Our target is translation initiation factor 5A from a Candidatus Bathyarchaeota archaeon.

The target sequence: MSYKISKVGDLREGSYAIVNDEPSEIVSIQKSKPGKHGSAKFRCVAVSLFDGRKQSFVSSTDQNIQIPIVDKRSGQVVSKGPGSVQLMDLETYEIFDVALPDKEEMANKLEAGKEVEYWNIMDRIKIQRVKN

The starting minibinder: GEEEFFEMFAEYADSKKIININAINREFRKALRIYLEAQGRGEGLSEEEFNQIFFDYMEKFLDYLEELKKNQ

Co-folded model of the target and the binder:
């Protein structure tokens, strides 16, 4: 199962959530008090785990929301191309391509032979850090 | 006005069977941009300014829906 169900009211800053079909980190939560006619709401700002775009999200606290399961894995760089790297998973030995991270510091560290931590989130890959 | 916009969007969402909160947020954001543009309020808005309007309108819309449910 690639996600679990939680209540919006259980979200905290740093929580992961699926927002507009995008795995995201919740970076801001403002709770609005019930007005004359309404229940409590969360006003959230979410940042995509993949492209870094911000999205606003509003929901009552009793609504369900999907929480992505983050599969944290180890891989090794097999080769580096102009805009991508080829990784091998160190447990399964599966080989696949991943786009280079936008951060130049990390992209520059990715060389053949380097070990990385990568995340598999809903069959999408994020290189999280270079281990050496 | 504002309430007519909420009524129109609620009918749209019902007709398209848009019920989960993520889909509601996504579709409401699109509809709100069109509504603000039609009012001459869309030009010159930064993403930050739009997001504040979105927060306010979306909260009001959710209250509107809750009020409709009480009257059933």
């Amino acid at each position: 199962m690639s996600y679990k169900i939680s209540k919006v009211g259980d979200l905290r800053e740093g929580s992961y959530a699926i927002v507009n079909d995008e795995p995201s980190e919740i970076v801001s939560i403002q709770k609005s008090k019930p007005g004359k006619h309404g229940s409590a709401k969360f006003r959230c700002v979410a940042v995509s785990l993949f492209d870094g775009r911000k999205q606003s999200f509003v929901s009552s606290t009793d609504q369900n929301i999907q929480i992505p399961i983050v599969d944290k894995r180890s891989g090794q760089v097999v080769s580096k191309g102009p805009g991508s790297v080829q990784l091998m998973d160190l447990e399964t030995y599966e080989i696949f391509d991943v786009a280079l991270p936008d951060k130049e510091e990390m992209a520059n560290k990715l060389e053949a032979g380097k070990e990385v931590e990568y995340w598999n989130i809903m069959d999408r890959i994020k290189i999280q850090r270079v281990k050496n | 006005g504002e309430e007519e916009f909420f009524e129109m969007f609620a009918e749209y969402a019902d007709s398209k069977k848009i019920i989960n909160i993520n889909a509601i947020n996504r579709e409401f954001r699109k509809a709100l941009r069109i509504y603000l543009e039609a009012q001459g309020r869309g030009e010159g808005l930064s993403e930050e300014e739009f997001n504040q309007i979105f927060f306010d309108y979306m909260e009001k819309f959710l209250d509107y829906l809750e009020e409709l449910k009480k009257n059933q």

Every structure and binding outcome here is computed, and none is measured.

We begin with N25Y, in the binder's second helix, where the asparagine rests against target F57 and hydrogen bonds to the backbone of target V58. In this variant, the binder's predicted hold on the target is far weaker. No reliable bound arrangement emerges, perhaps because a bulky ring cannot fit so close to the target strand. The starting design remains the incumbent, our best so far.

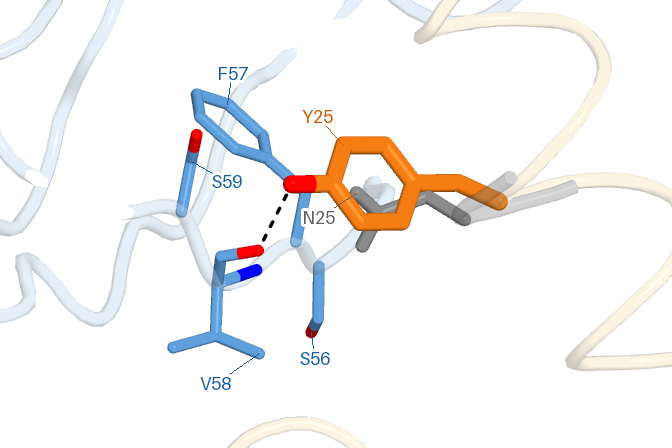
N25Y beside target F57 and V58, with the old side chain gray, the new one orange and target residues blue. In every panel, a dashed line is a polar contact in that particular model; the text counts only contacts that most of the models share.

Next is R26Y, one position along, where the arginine touches and hydrogen bonds to the target's loop residue N20. When it enters the incumbent, predicted binding holds about steady. Tyrosine keeps the contact without the hydrogen bond, suggesting that the bond is dispensable. Arginine stays.

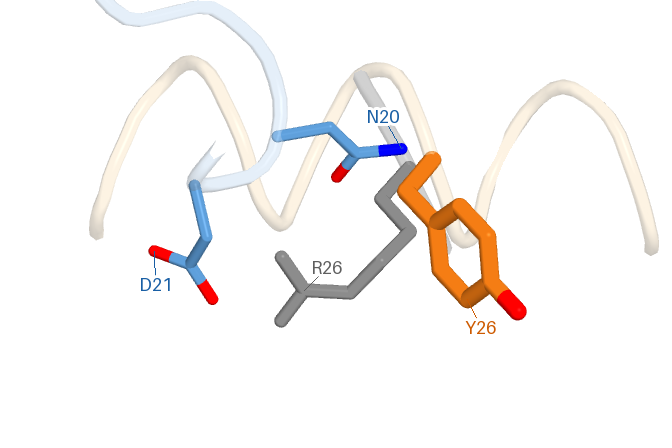
R26Y with target N20 and D21.

Over on the third helix, N51A replaces an asparagine that hydrogen bonds to target S56. With this mutation, the binder is predicted to bind far more loosely, and we reject it. There is no trustworthy complex to inspect. Alanine gives up both the polar group and most of the side chain, and this step cannot tell us which matters.

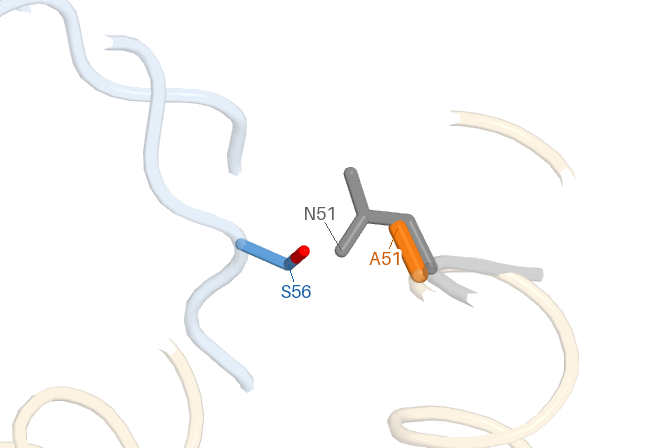
N51A, overlaid on the earlier design's pose, with target S56.

R29K changes a second-helix arginine that hydrogen bonds to the backbone of target S56. The modelled interaction gains strength, and this variant becomes the incumbent. Lysine keeps the charge and the backbone bond, while binder F54 picks up contact with target F57. Possibly losing arginine's broad tip lets the neighbors settle more closely.

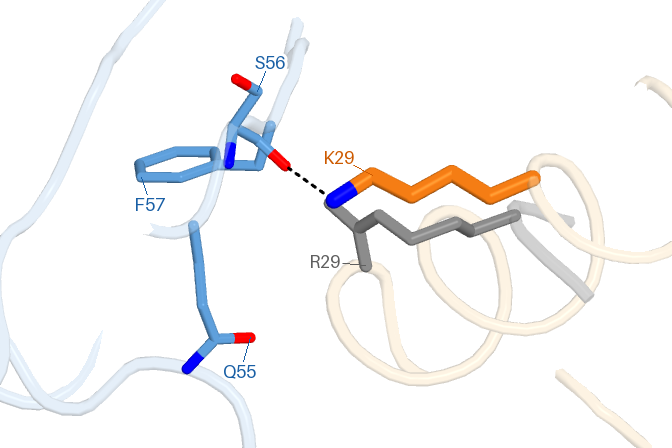
R29K with target Q55, S56 and F57.

Now K29Y swaps that lysine, with its bond to the target's S56 backbone, for an aromatic ring. The binder's predicted hold is essentially unchanged, so we keep lysine. Tyrosine finds no lasting partner, binder R26 loses its hydrogen bond to target N20, and binder F54 loses touch with target F57 and V58. The contacts don't explain why this costs so little.

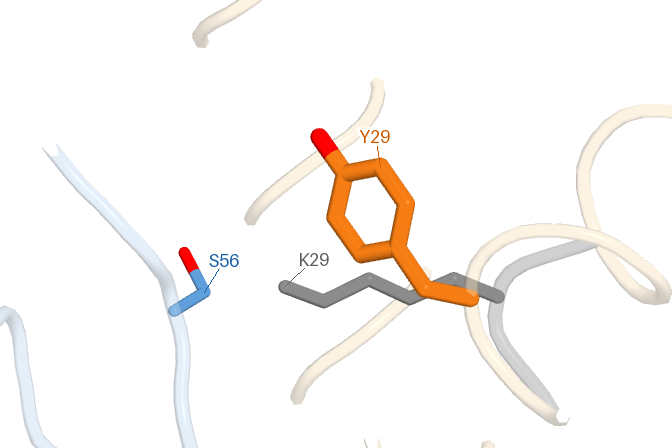
K29Y with target S56.

With N25T, we return to the asparagine lying against target F57 and bonded to the V58 backbone. Predicted binding declines, and asparagine stays. Threonine only grazes target S56 and F57. Binder K29 gains a hydrogen bond to target S56, but binder N22 loses its contacts with target I18 and V19, and binder L62 leaves target S59. The short, branched side chain may seat the helix differently.

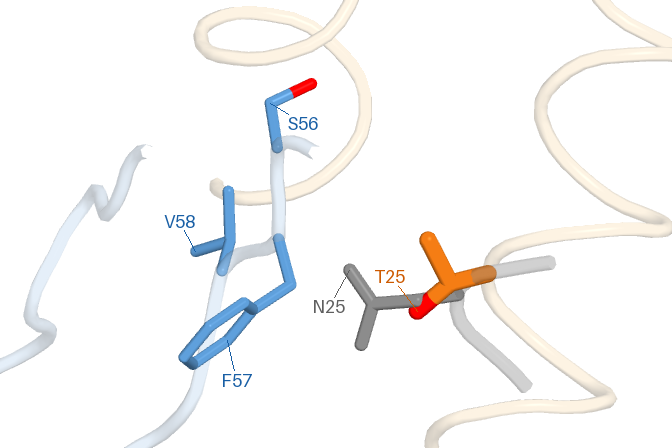
N25T with target S56, F57 and V58.

E66L lies late in the third helix. The glutamate forms a salt bridge with target K41 and hydrogen bonds to both backbone and side chain of target S39. With leucine here, the binder is expected to bind more loosely, so glutamate stays. Leucine just leans against target G38, and binder E59 adds contact with target R43. Greasy contact probably cannot replace a carboxylate in such polar surroundings.

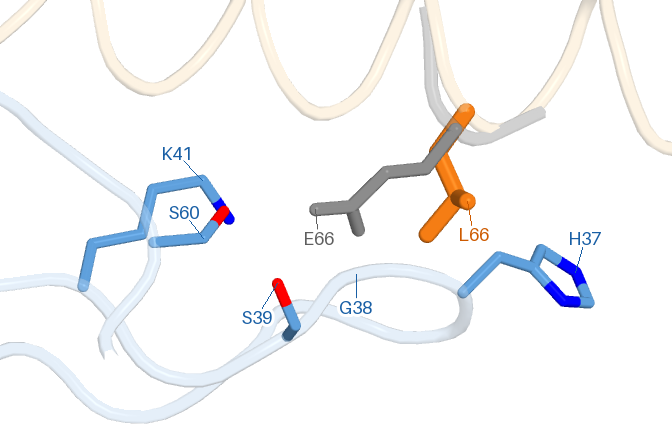
E66L with target G38, S39 and K41.

N25S puts a smaller polar residue in place of the asparagine that meets target F57 and the V58 backbone. The modelled interaction loses strength against the incumbent, and we set it aside. Yet serine preserves both contacts. Binder I21 even reaches target Q63 and I65, and the backbone of binder A23 bonds to target N20. The contacts offer no explanation, though asparagine's length may give better spacing.

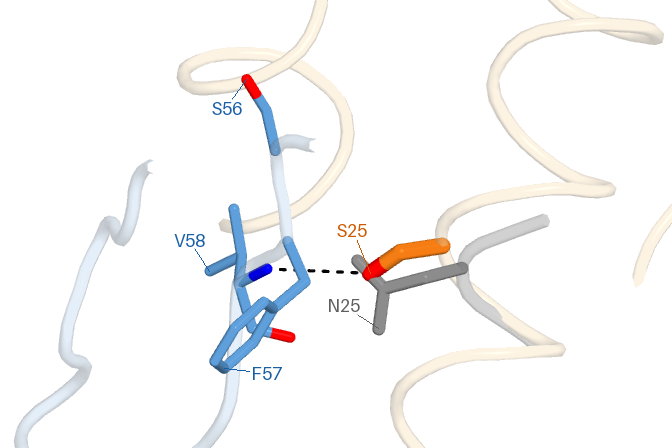
N25S with target S56, F57 and V58.

A turn earlier in the second helix comes N22L. This asparagine hydrogen bonds to the backbone of target I18 and touches target V19 and N20. In the variant, the predicted hold is stronger, and we have a new incumbent. Leucine nestles against target V19, F57 and I65. Binder I21 gains contact with target Q63, while binder F54 loses target V58. Covering that hydrophobic patch is plausibly worth more than the hydrogen bond.

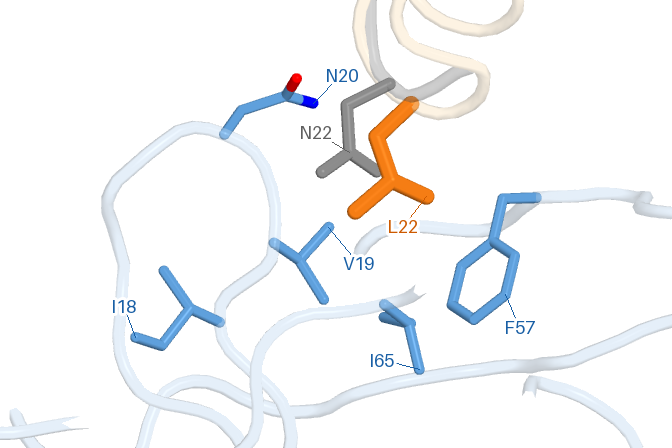
N22L with target V19, F57 and I65.

N51I revisits the third-helix asparagine bonded to target S56. When it is introduced, predicted binding holds roughly steady, and the incumbent stands. Isoleucine merely brushes that serine, and binder K29 gains a hydrogen bond to it. So the bond from position 51 seems replaceable. Alanine's trouble may have been its small size, although it was tried in an earlier design.

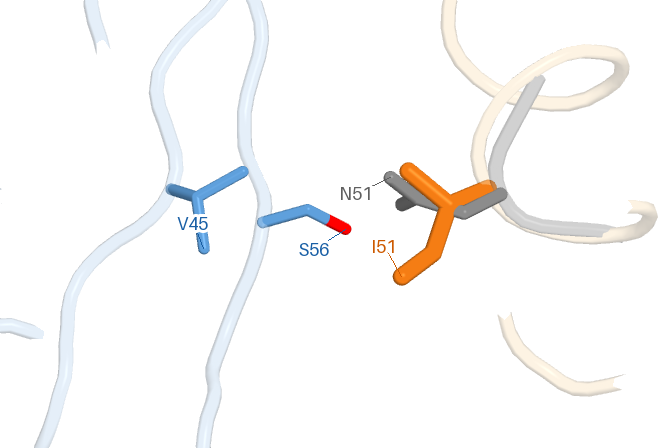
N51I with target V45 and S56.

D63Q removes the charge from a third-helix aspartate that pairs with target K41. The binder is predicted to bind about as before, and we keep aspartate. Glutamine makes only glancing contact with target P34, G38 and K41. Perhaps the salt bridge is spare because binder E66 already pairs with that lysine.

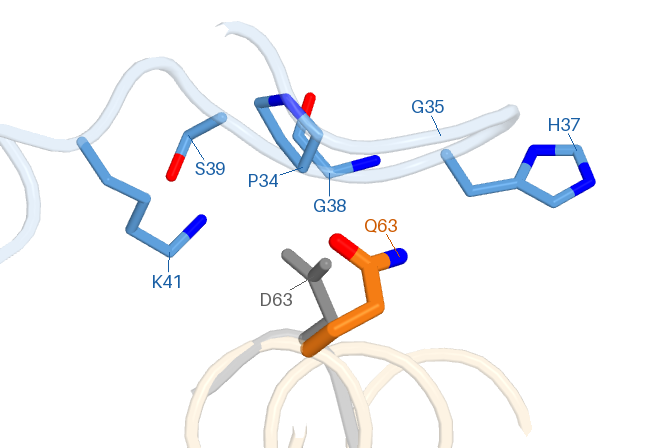
D63Q with target P34, G38 and K41.

F54P, also in the third helix, replaces a ring lying against target S56 and F57. The modelled interaction loses strength, so phenylalanine stays. Proline makes no persistent target contact, and binder N51 loses its hydrogen bond to target S56, although binder K29 gains one. Proline also tends to disrupt helices, so lost packing and a distorted backbone could both contribute.

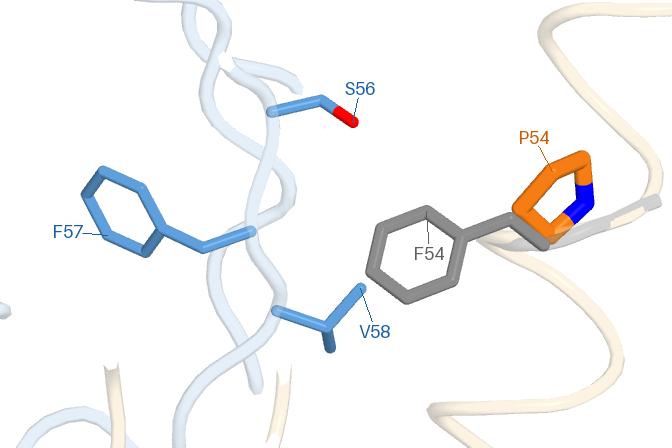
F54P with target S56, F57 and V58.

N25L offers a similarly sized, nonpolar substitute for the asparagine at target F57 and the V58 backbone. The predicted hold is far weaker, with no dependable bound structure, and we discard the mutation. Leucine's side chain cannot hydrogen bond to the strand. Taken with tyrosine, threonine and serine, this suggests that the site needs both polarity and the right shape.

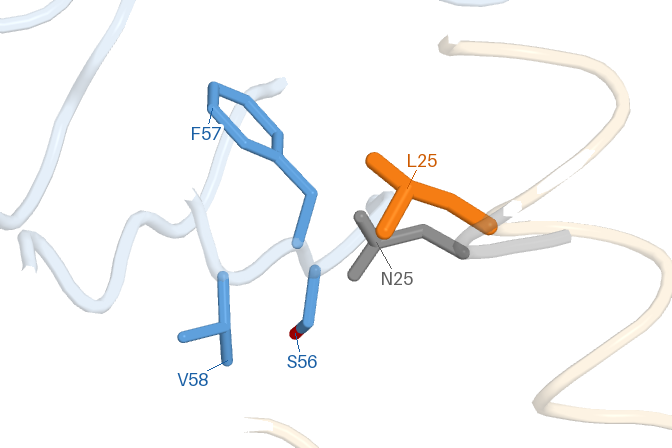
N25L, overlaid on the earlier design's pose, with target S56, F57 and V58.

K29E reverses the charge of the second-helix lysine that touches target S56 and bonds to its backbone. Predicted binding holds about steady, and lysine stays. Glutamate has no consistent target partner, so neither the positive charge nor the bond appears necessary.

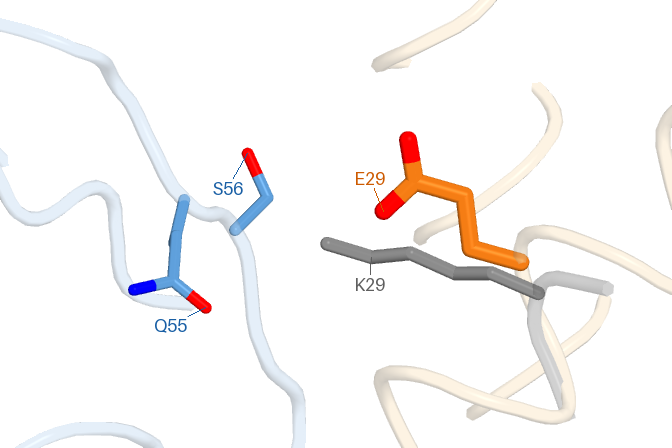
K29E with target Q55 and S56.

M58I alters a third-helix methionine resting on target V58. The binder is expected to bind much as before, and we retain methionine. Isoleucine covers the same valine, although binder F55 loses target C44 and binder L62 loses target S59. Either hydrophobic side chain apparently serves.

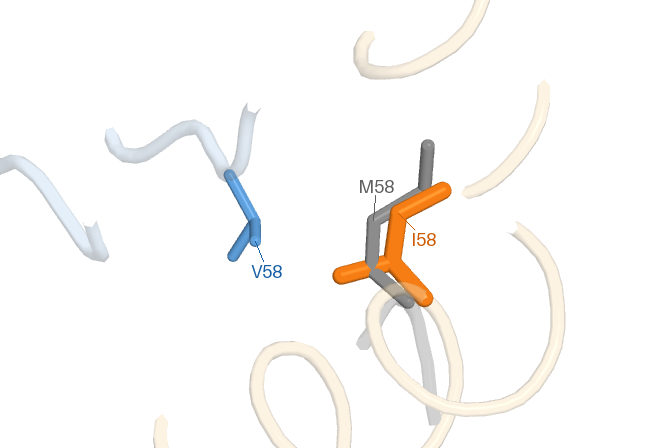
M58I with target V58.

D63E lengthens the binder aspartate that forms a salt bridge with target K41. The modelled interaction keeps about the strength of the incumbent, which stays in place. Glutamate instead hydrogen bonds to the backbone of target G35, again suggesting that this salt bridge is optional.

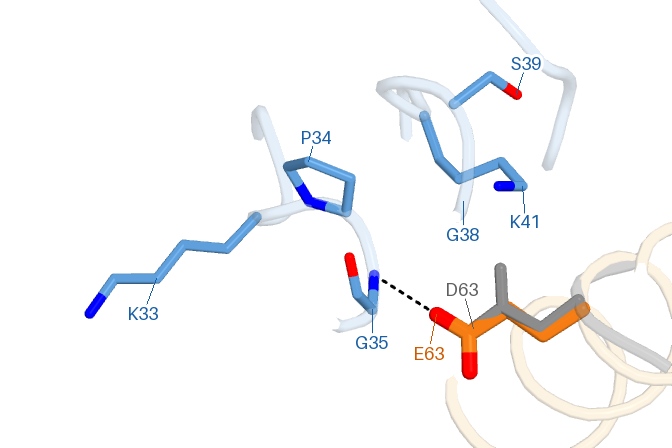
D63E with target G35 and K41.

K29I puts a branched hydrophobic residue where the binder's lysine meets target S56 and its backbone. The predicted hold is about the same, so lysine remains. Isoleucine only skims the serine, and binder F54 regains target V58. Since such different residues match lysine, the earlier gain may have come mainly from removing arginine.

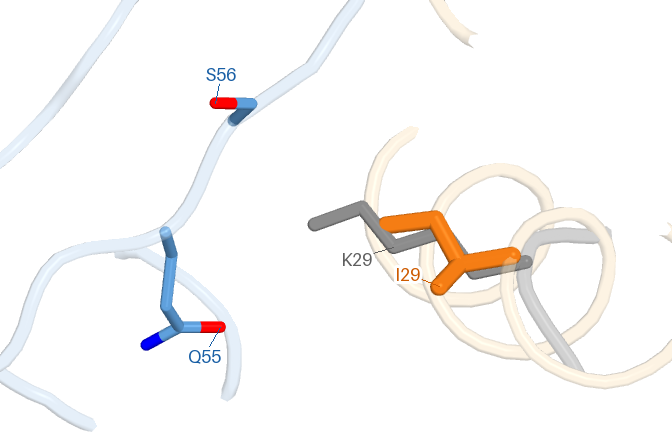
K29I with target Q55 and S56.

Our best design overall carries R29K and N22L, and is predicted, with a confidently modelled interface, to bind far better than the start.

Its sequence: GEEEFFEMFAEYADSKKIINILAINREFKKALRIYLEAQGRGEGLSEEEFNQIFFDYMEKFLDYLEELKKNQ

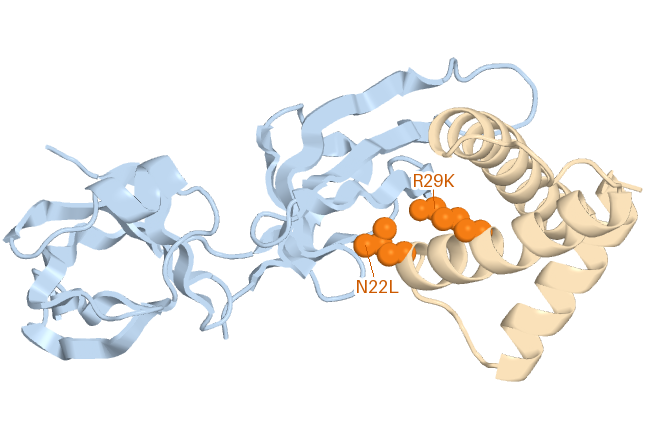
The final complex, with the target pale blue, the binder pale orange and the side chains that differ from the start as orange spheres.

So what does this target want? The predictions favor a binder that covers its S56 to S59 strand while satisfying the exposed backbone. That means asparagine at binder position 25, leucine at 22 against target V19, F57 and I65, and phenylalanine at 54. They also favor glutamate at binder position 66, facing target S39 and K41. Binder F55 and L62 add packing, and binder D56 and E59 pair with target R43, but these positions are untested.

There is more freedom at binder positions 26, 29, 58 and 63, and position 51 accepts asparagine or isoleucine. The predictions argue against alanine at 51, proline at 54, leucine at 66, arginine at 29, and every replacement tried at 25, above all tyrosine and leucine.